Recognition of a Meloidogyne ubiquitin-like domain by an antibody Fv

A helix and its neighboring loops, with hydrophobic side chains lying among charges of both signs, pose a problem for any binder: it must cover the nonpolar surface without stranding polar groups away from water. Such was the site on this target, a ubiquitin-like domain-containing protein from Meloidogyne.

Target sequence: MQVIIRDFECQQCVYDVKETDNVEILKAMIEFKTGITRCSYRLTYRGQMLEVGHKIGDYNITNHSIIDMILM

Starting Fv: VH: QVQLVQSGAEVKKPGSSVKVSCKASGGTFSTESAHWVRQAPGQGLEWMGGISLKFGGADYNQRFKGRVTITADESTSTAYMELSSLRSEDTAVYYCARVEKPYFDDENRYYWGQGTLVTVSS VL: DIVMTQTPLSLSVTPGQPASISCRSSQSVVLNEDNNALHWYLQKPGQSPQLLIYFASNRDSGVPDRFSGSGSGTDFTLKISRVEAEDVGVYYCMQLLYDPRTFGQGTKLEIK

The predicted pose of the binder on its target:
């Protein structure tokens, strides 16, 4: 499935993920594409913070869901 | 062409601190991150941590988190690594490595500094 | 920590002959369907490390096409189709999926 990462400058990038992927894998994909270190930000979906050690599917994220990057 | 220049070699006593700098110059680039890797004499490579120059978030290898501080100054394109409470086991060459991404392509480029020898002896 | 195990630790190769270096991770380093979070570096004598292969199979800019990377999941291979004198040094694999990022112990390549 595809998810949309909206950064803190309101720019959007699309990422191909699986429900079984750990949140760490999505953050690694973001780092590969952007160079932004993984501890610089949190990911949130509909007010929920995506925790390292959990899977994308744990948050009811669906195809074309928008996930926000929040600076720490 | 990007060039990374690190600060010069240092000789330190146990219990003191060292701060190594890594400045990027040359070329047109958007610096994404800087990483620090050390190599003890005759040994392999060890990742210490990294930082986003633009956003300042630092990741650390937990083996060093209590003793290492990684910072950056985006305006001078300079990354820093400070290691405190030095021990003889910290004698190593300290490398900086930068990840750069040209705006027109998706390929990351890695550049390495020349290394900084830090010798810790009583 | 993810342990990266390289074999062999040392190689002696006649110029013009192929070489092959193996890297095994203690856990999968699959990033996505097409990419594995694994890089290969060469450290020539007296020099800083330099990137050869990124994401398991992509040559960095300026790396000769006699270098190739392959593998997926936990098992990766760096191949040199015809070894040249300039290829002497220590080769390292590194995983970057999980923190801390970890290197293999290195493989020293020498010319016979």
């Amino acid at each position: 499935m595809q998810v949309i990462i909206r950064d803190f400058e309101c720019q959007q990038c699309v990422y191909d993920v699986k429900e079984t992927d750990n949140v760490e894998i999505l953050k690694a994909m973001i780092e590969f594409k952007t160079g932004i270190t993984r501890c610089s930000y949190r990911l949130t979906y509909r007010g929920q913070m995506l925790e390292v050690g959990h899977k994308i599917g744990d948050y009811n994220i669906t195809n074309h869901s928008i996930i926000d990057m929040i600076l720490m | 062409q990007v060039q990374l220049v690190q600060s010069g070699a240092e000789v330190k006593k146990p219990g003191s601190s060292v701060k190594v700098s890594c400045k990027a110059s040359g070329g047109t680039f958007s610096t994404e991150s800087a990483h620090w890797v050390r190599q003890a004499p005759g040994q392999g490579l060890e990742w210490m941590g990294g930082i986003s120059l633009k956003f300042g978030g630092a990741d650390y290898n937990q083996r060093f988190k209590g003793r290492v501080t990684i910072t950056a100054d985006e305006s001078t394109s300079t990354a820093y690594m400070e290691l405190s409470s030095l021990r003889s086991e910290d004698t190593a060459v300290y490398y900086c490595a930068r990840v750069e991404k040209p705006y027109f392509d998706d390929e990351n480029r890695y550049y390495w500094g020349q290394g900084t020898l830090v010798t810790v002896s009583s | 920590d993810i342990v990266m195990t390289q074999t062999p630790l040392s190689l002696s190769v006649t110029p013009g002959q192929p070489a092959s270096i193996s890297c095994r991770s203690s856990q999968s380093v699959v990033l996505n369907e097409d990419n594995n979070a694994l890089h290969w570096y060469l450290q020539k004598p007296g020099q800083s490390p330099q990137l050869l292969i990124y994401f398991a199979s992509n040559r960095d800019s300026g790396v000769p096409d006699r270098f190739s990377g392959s593998g997926s999941g936990t098992d990766f291979t760096l191949k040199i189709s015809r070894v040249e004198a300039e290829d002497v040094g220590v080769y390292y694999c590194m995983q970057l999926l999980y923190d801390p990022r970890t290197f293999g112990q290195g493989t020293k390549l020498e010319i016979k």

All structures and binding effects were computed rather than measured. Numbering ran sequentially along each chain, and binder residues are marked VH or VL. Each mutant was compared with the template, the best design up to that point.

1. VH G57T and VL L96I changed two residues that made backbone hydrogen bonds, the glycine to target Thr37 and Ser40 and the leucine to target Arg38. The prediction was a worse binder, and the template stayed. The mutant could not be placed reliably on the target. Branching near either backbone may have disturbed those bonds.

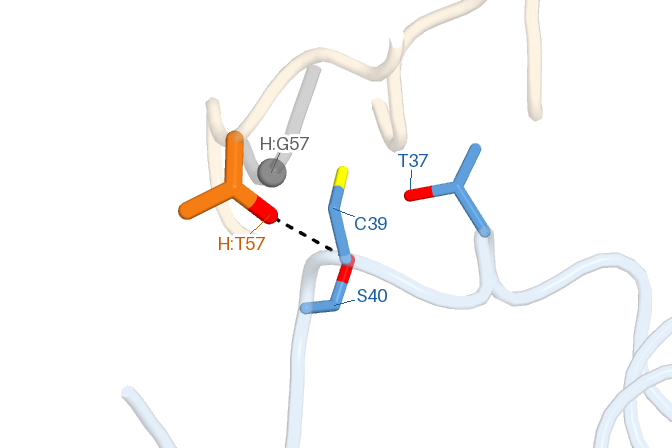
VH G57T beside target Thr37, Cys39 and Ser40, with the old residue gray, the new one orange and the target blue. The close-ups each come from a single predicted structure, whose polar contacts are dashed; the text follows the consensus of the predictions, so the two can differ.

2. VH E32L replaced a glutamate that grazed target Thr34 and Gly35, and VH S52T a serine resting on target Thr37. Scoring the pair suggested essentially unchanged binding, and neither was kept. The leucine lay against target Gly35, while the threonine met target Ile36 and hydrogen-bonded to Thr37 and Ser40. The added contacts brought no evident net gain.

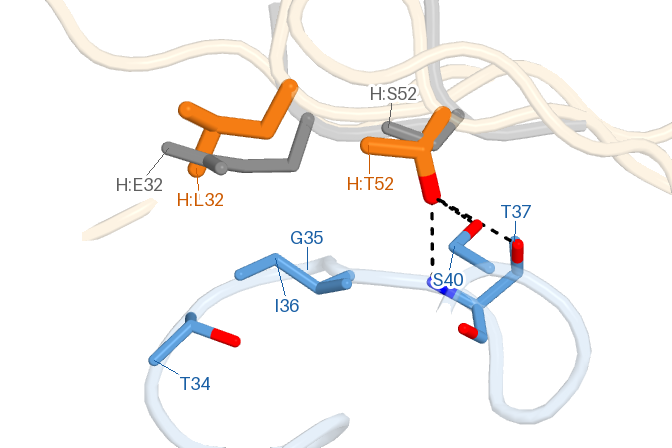
VH S52T and E32L with target Thr34, Gly35, Ile36, Thr37 and Ser40.

3. VH S52N altered the same serine, and VL L31R a leucine lying against target Ala28 and Met29. In the model, this mutant looked like a step backward and was dropped. No dependable pose emerged. A charge on that nonpolar patch was a plausible cause, though it was not tested alone.

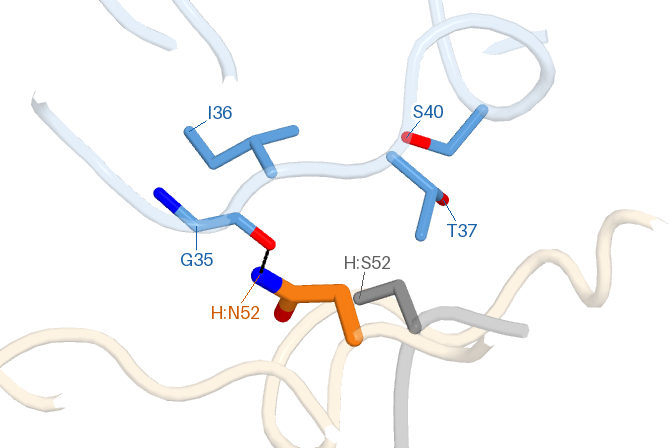
VH S52N near target Gly35, Ile36, Thr37 and Ser40.

4. VH F55Y added a hydroxyl to a ring touching target Phe8, Ile36 and Leu71, and VL E33D shortened an acid with no steady partner. With both, the modelled complex seemed far more tightly bound, and it became the template. The tyrosine kept target Phe8 and Ile36, and the aspartate formed a salt bridge with target Lys18. VH Gly57 lost its bond to target Ser40, but CDR-H3 engaged: VH Pro102 met target Lys33 and Thr34, and VH Tyr103 bonded backbone to backbone with target Phe32. The bridge and the seated loop probably helped, although neither change could be credited separately.

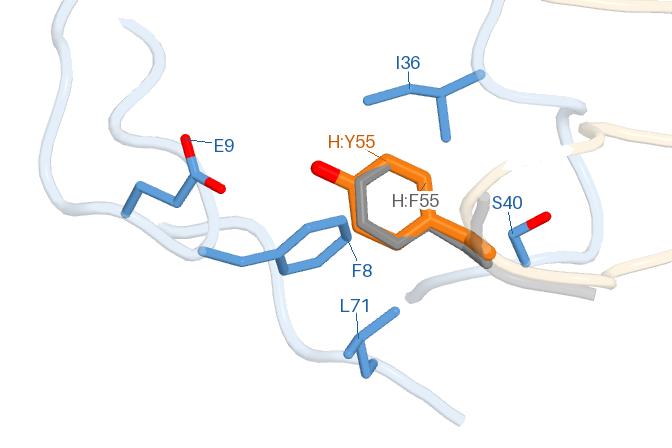
VH F55Y among target Phe8, Glu9, Ile36, Ser40 and Leu71.

5. VH E32R reversed a charge now resting on target Gly35, and VL V30F enlarged a valine that brushed target Ile25. The mutant was predicted to bind worse and was set aside. The arginine only skimmed target Gly35, and the phenylalanine target Lys18. The new VH Pro102 contacts and VH Tyr103 backbone bond disappeared, which may explain the decline.

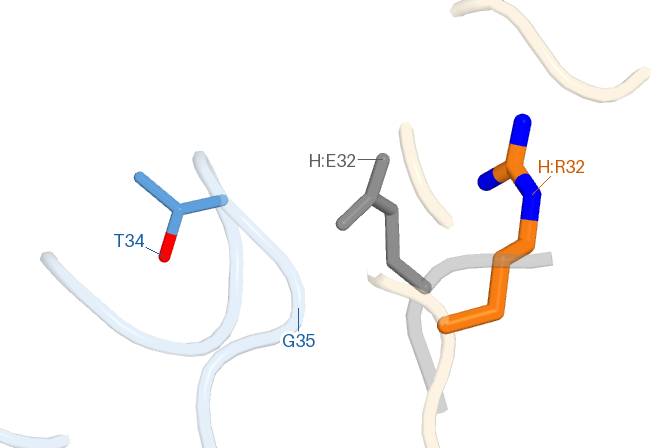
VH E32R beside target Thr34 and Gly35.

6. VH Y103E and F104G removed two rings that lay against target Phe32, the tyrosine also supplying the backbone bond. Calculation suggested far poorer binding, so the template stood. Neither replacement held a steady contact, and VH Pro102 let go too. Lost aromatic cover, an added charge and a more flexible loop could each have contributed.

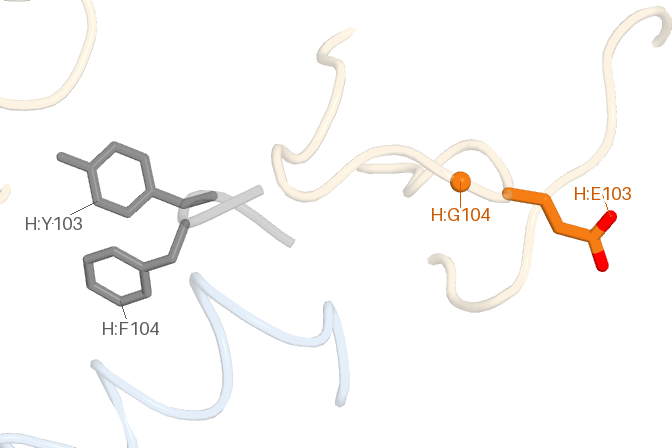
VH Y103E and F104G, with the old binder laid onto the new pose and no target residue close enough to draw.

7. VH D59N neutralized an aspartate that sat near target Glu31 and hydrogen-bonded to the backbone of target Arg38 and Cys39. VL N32D put an acid in place of an amide grazing target Met29. The predicted result looked like a wash, and neither was retained. The asparagine still touched target Cys39 but lost the bonds, while the VH Gly56 backbone gained one to target Ser40. Relief of repulsion perhaps offset the loss.

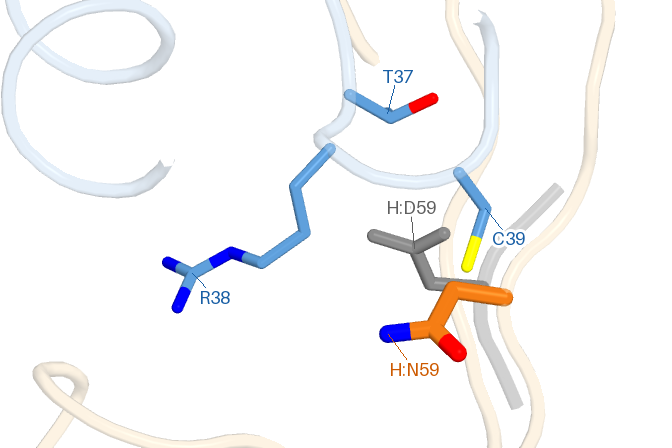
VH D59N with target Thr37, Arg38 and Cys39.

8. VH S33K replaced a serine just reaching target Gly35, and VH D59Y the same backbone-binding aspartate. With these changes, the computed complex seemed far more loosely bound, and both were discarded. Its pose was uncertain, but either bulky side chain might have crowded the target loop.

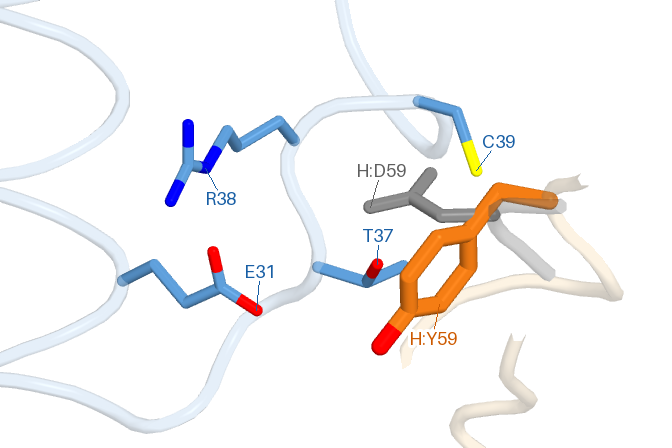
VH D59Y near target Glu31, Thr37, Arg38 and Cys39.

9. VL L96D changed a leucine that touched target Phe32 and bonded through its backbone to target Arg38. The prediction was a much worse binder, and leucine stayed. The aspartate preserved both contacts, yet the VH Pro102 contacts and VH Tyr103 backbone bond were lost. Burying a carboxylate against an aromatic ring was probably costly and may have unsettled CDR-H3.

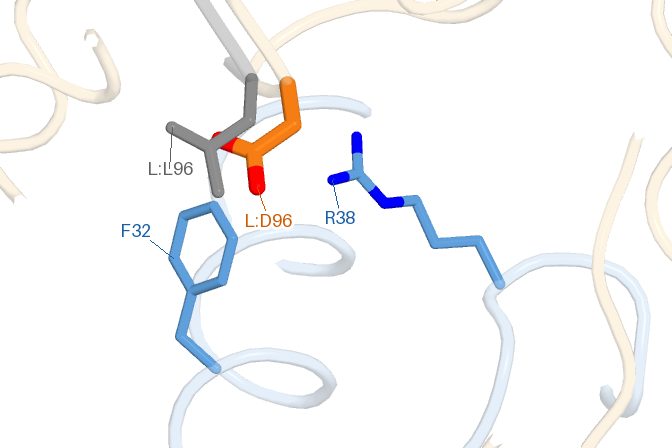
VL L96D beside target Phe32 and Arg38.

10. VL R101Y removed an arginine that formed a salt bridge with target Glu31 while lying near target Arg38. Scoring suggested far poorer binding, and the change was rejected. No trustworthy pose was found. The bridge was apparently worth more than any repulsion between the arginines cost.

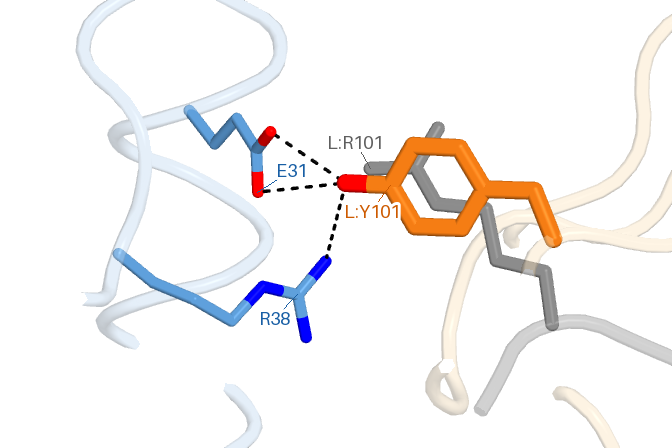
VL R101Y with target Glu31 and Arg38.

11. VH K101R exchanged one base for another at a position with no steady target contact. The mutant looked like a large step backward in the prediction, and lysine remained. The arginine found no steady partner either, so the contacts did not explain the result.

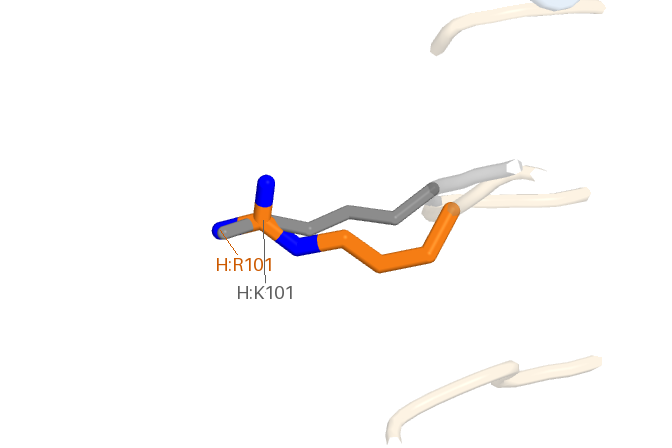
VH K101R, with no target residue near enough to draw.

12. VH E32Q neutralized the glutamate on target Gly35, and VH A58Y enlarged an alanine brushing target Thr37 and Cys39. With the pair, the modelled complex seemed much looser, and the template was kept. The mutant had no reliable placement. Since an uncharged VH residue 32 had been tolerated in mutant 2, the tyrosine's bulk was the likelier cause.

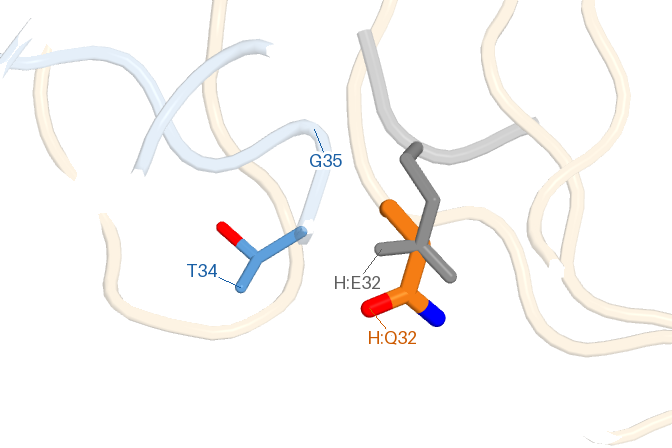
VH E32Q beside target Thr34 and Gly35.

13. VL D99L replaced an aspartate that made only glancing contact with target Arg38. It was predicted to be a better binder and became the template. The leucine settled against that arginine, and VH Asp59 fitted more closely against target Thr37 and Arg38. VL Arg101 no longer lay close to target Arg38, though VH Pro102 lost target Thr34. The leucine probably covered the arginine's hydrocarbon stem and helped keep the like charges apart.

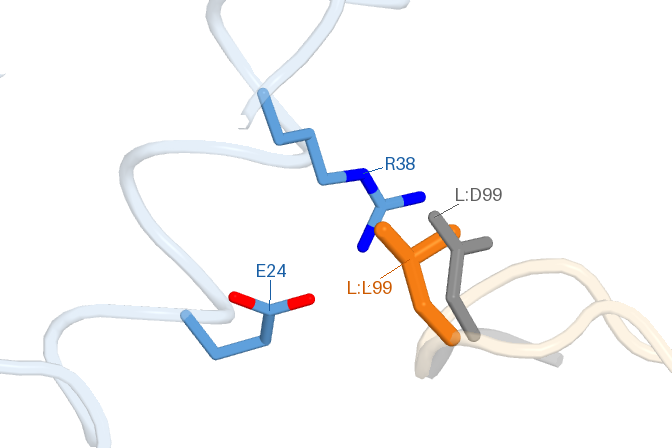
VL D99L with target Glu24 and Arg38.

14. VH Y55H changed the ring lying on target Phe8 and Ile36. Calculation suggested about the same binding, and tyrosine was retained. The histidine kept both contacts, implying that a flat ring mattered more here than the hydroxyl.

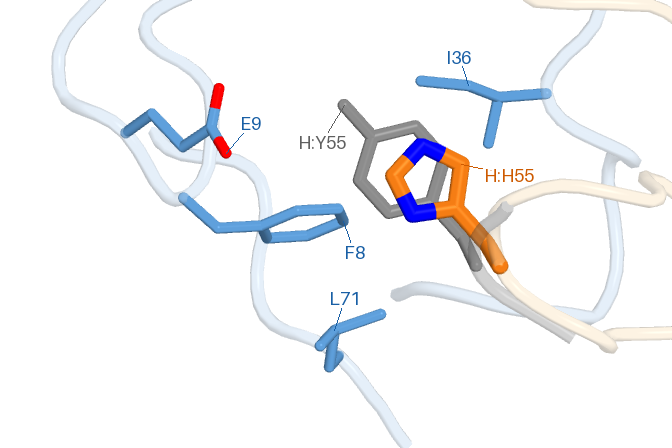
VH Y55H among target Phe8, Glu9, Ile36 and Leu71.

15. VH I51L altered a residue grazing target Thr37, and VL L97M one that touched target Ile25 and bonded through its backbone to target Arg38. As modelled, this mutant looked like a major setback and was not adopted. Those contacts survived, and VH Ser52 and Pro102 regained target Thr37 and Thr34, respectively. However, VL Asp33 lost its salt bridge to target Lys18, a possible reason for the fall.

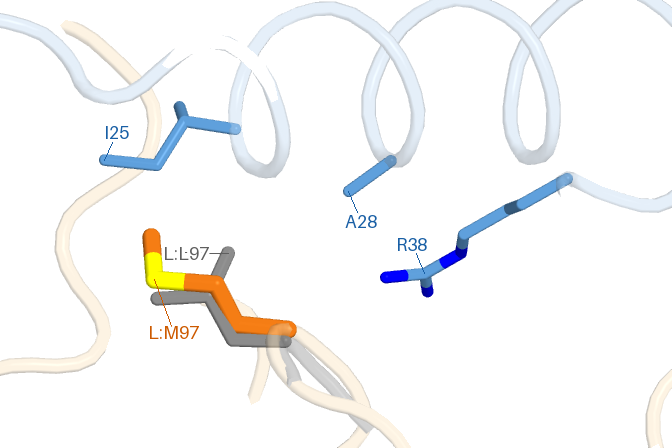
VL L97M beside target Ile25, Ala28 and Arg38.

16. VH S52N changed a serine now skimming target Gly35, Ile36 and Thr37, and VH Y103N the tyrosine engaging target Phe32. With both, the predicted complex seemed about as tightly bound, and the template stood. VH Asn103 held no steady contact, but VH Asn52 lay against target Gly35 and Ile36 and bonded to the glycine's backbone, while VH Tyr55 hydrogen-bonded to target Glu9. Gains and losses may have cancelled.

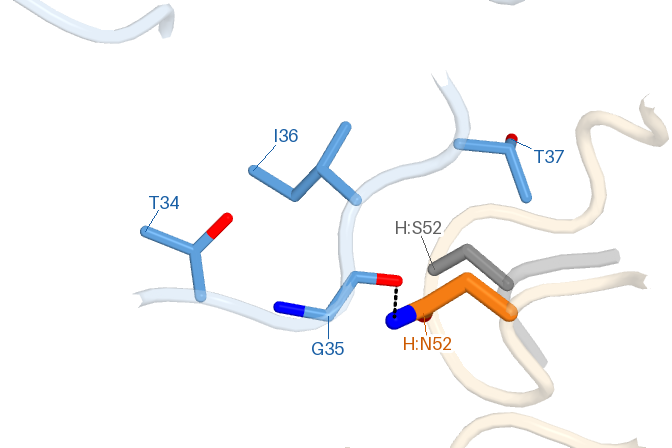
VH S52N near target Thr34, Gly35, Ile36 and Thr37.

The best design was mutant 13, carrying VH F55Y, VL E33D and VL D99L. It was predicted to bind far better than the starting Fv, and its interface was modelled with confidence.

Final Fv: VH: QVQLVQSGAEVKKPGSSVKVSCKASGGTFSTESAHWVRQAPGQGLEWMGGISLKYGGADYNQRFKGRVTITADESTSTAYMELSSLRSEDTAVYYCARVEKPYFDDENRYYWGQGTLVTVSS VL: DIVMTQTPLSLSVTPGQPASISCRSSQSVVLNDDNNALHWYLQKPGQSPQLLIYFASNRDSGVPDRFSGSGSGTDFTLKISRVEAEDVGVYYCMQLLYLPRTFGQGTKLEIK

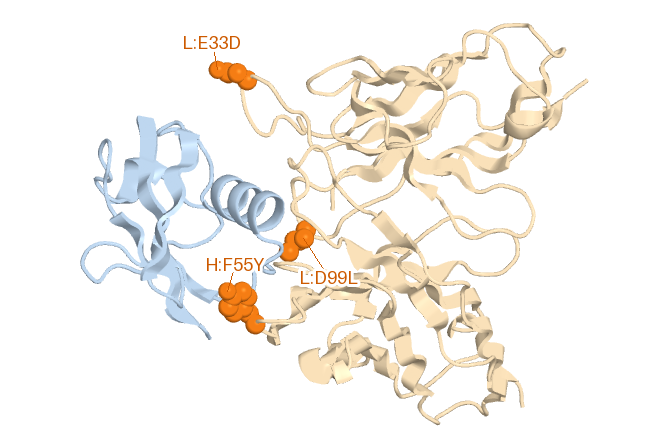
The final complex, with the target pale blue, the binder pale orange and the side chains that differ from the start as orange spheres.

Overall, the predictions favored nonpolar cover around target Phe32, supplied by VL Leu31, Ala37, Phe55 and Leu96 and by VH Tyr103 and Phe104, although that tyrosine was replaceable alongside VH S52N. They also favored a ring at VH 55 against target Phe8 and Ile36, and leucine over aspartate at VL 99 against target Arg38. The preferred charges had partners: VL Arg101 with target Glu31, VL Asp33 with target Lys18 and the untested VH Lys54 with target Glu9. Hydrogen bonds involving backbone atoms tied VH Gly57 and Asp59 and VL Leu96 and Leu97 to the target loop from Thr37 to Cys39. The predictions disfavored aspartate at VL 96, tyrosine at VL 101 and arginine at VH 101. On the weaker evidence of paired changes, they also argued against added bulk at VH 57 to 59 and against stripping both rings from VH 103 and 104.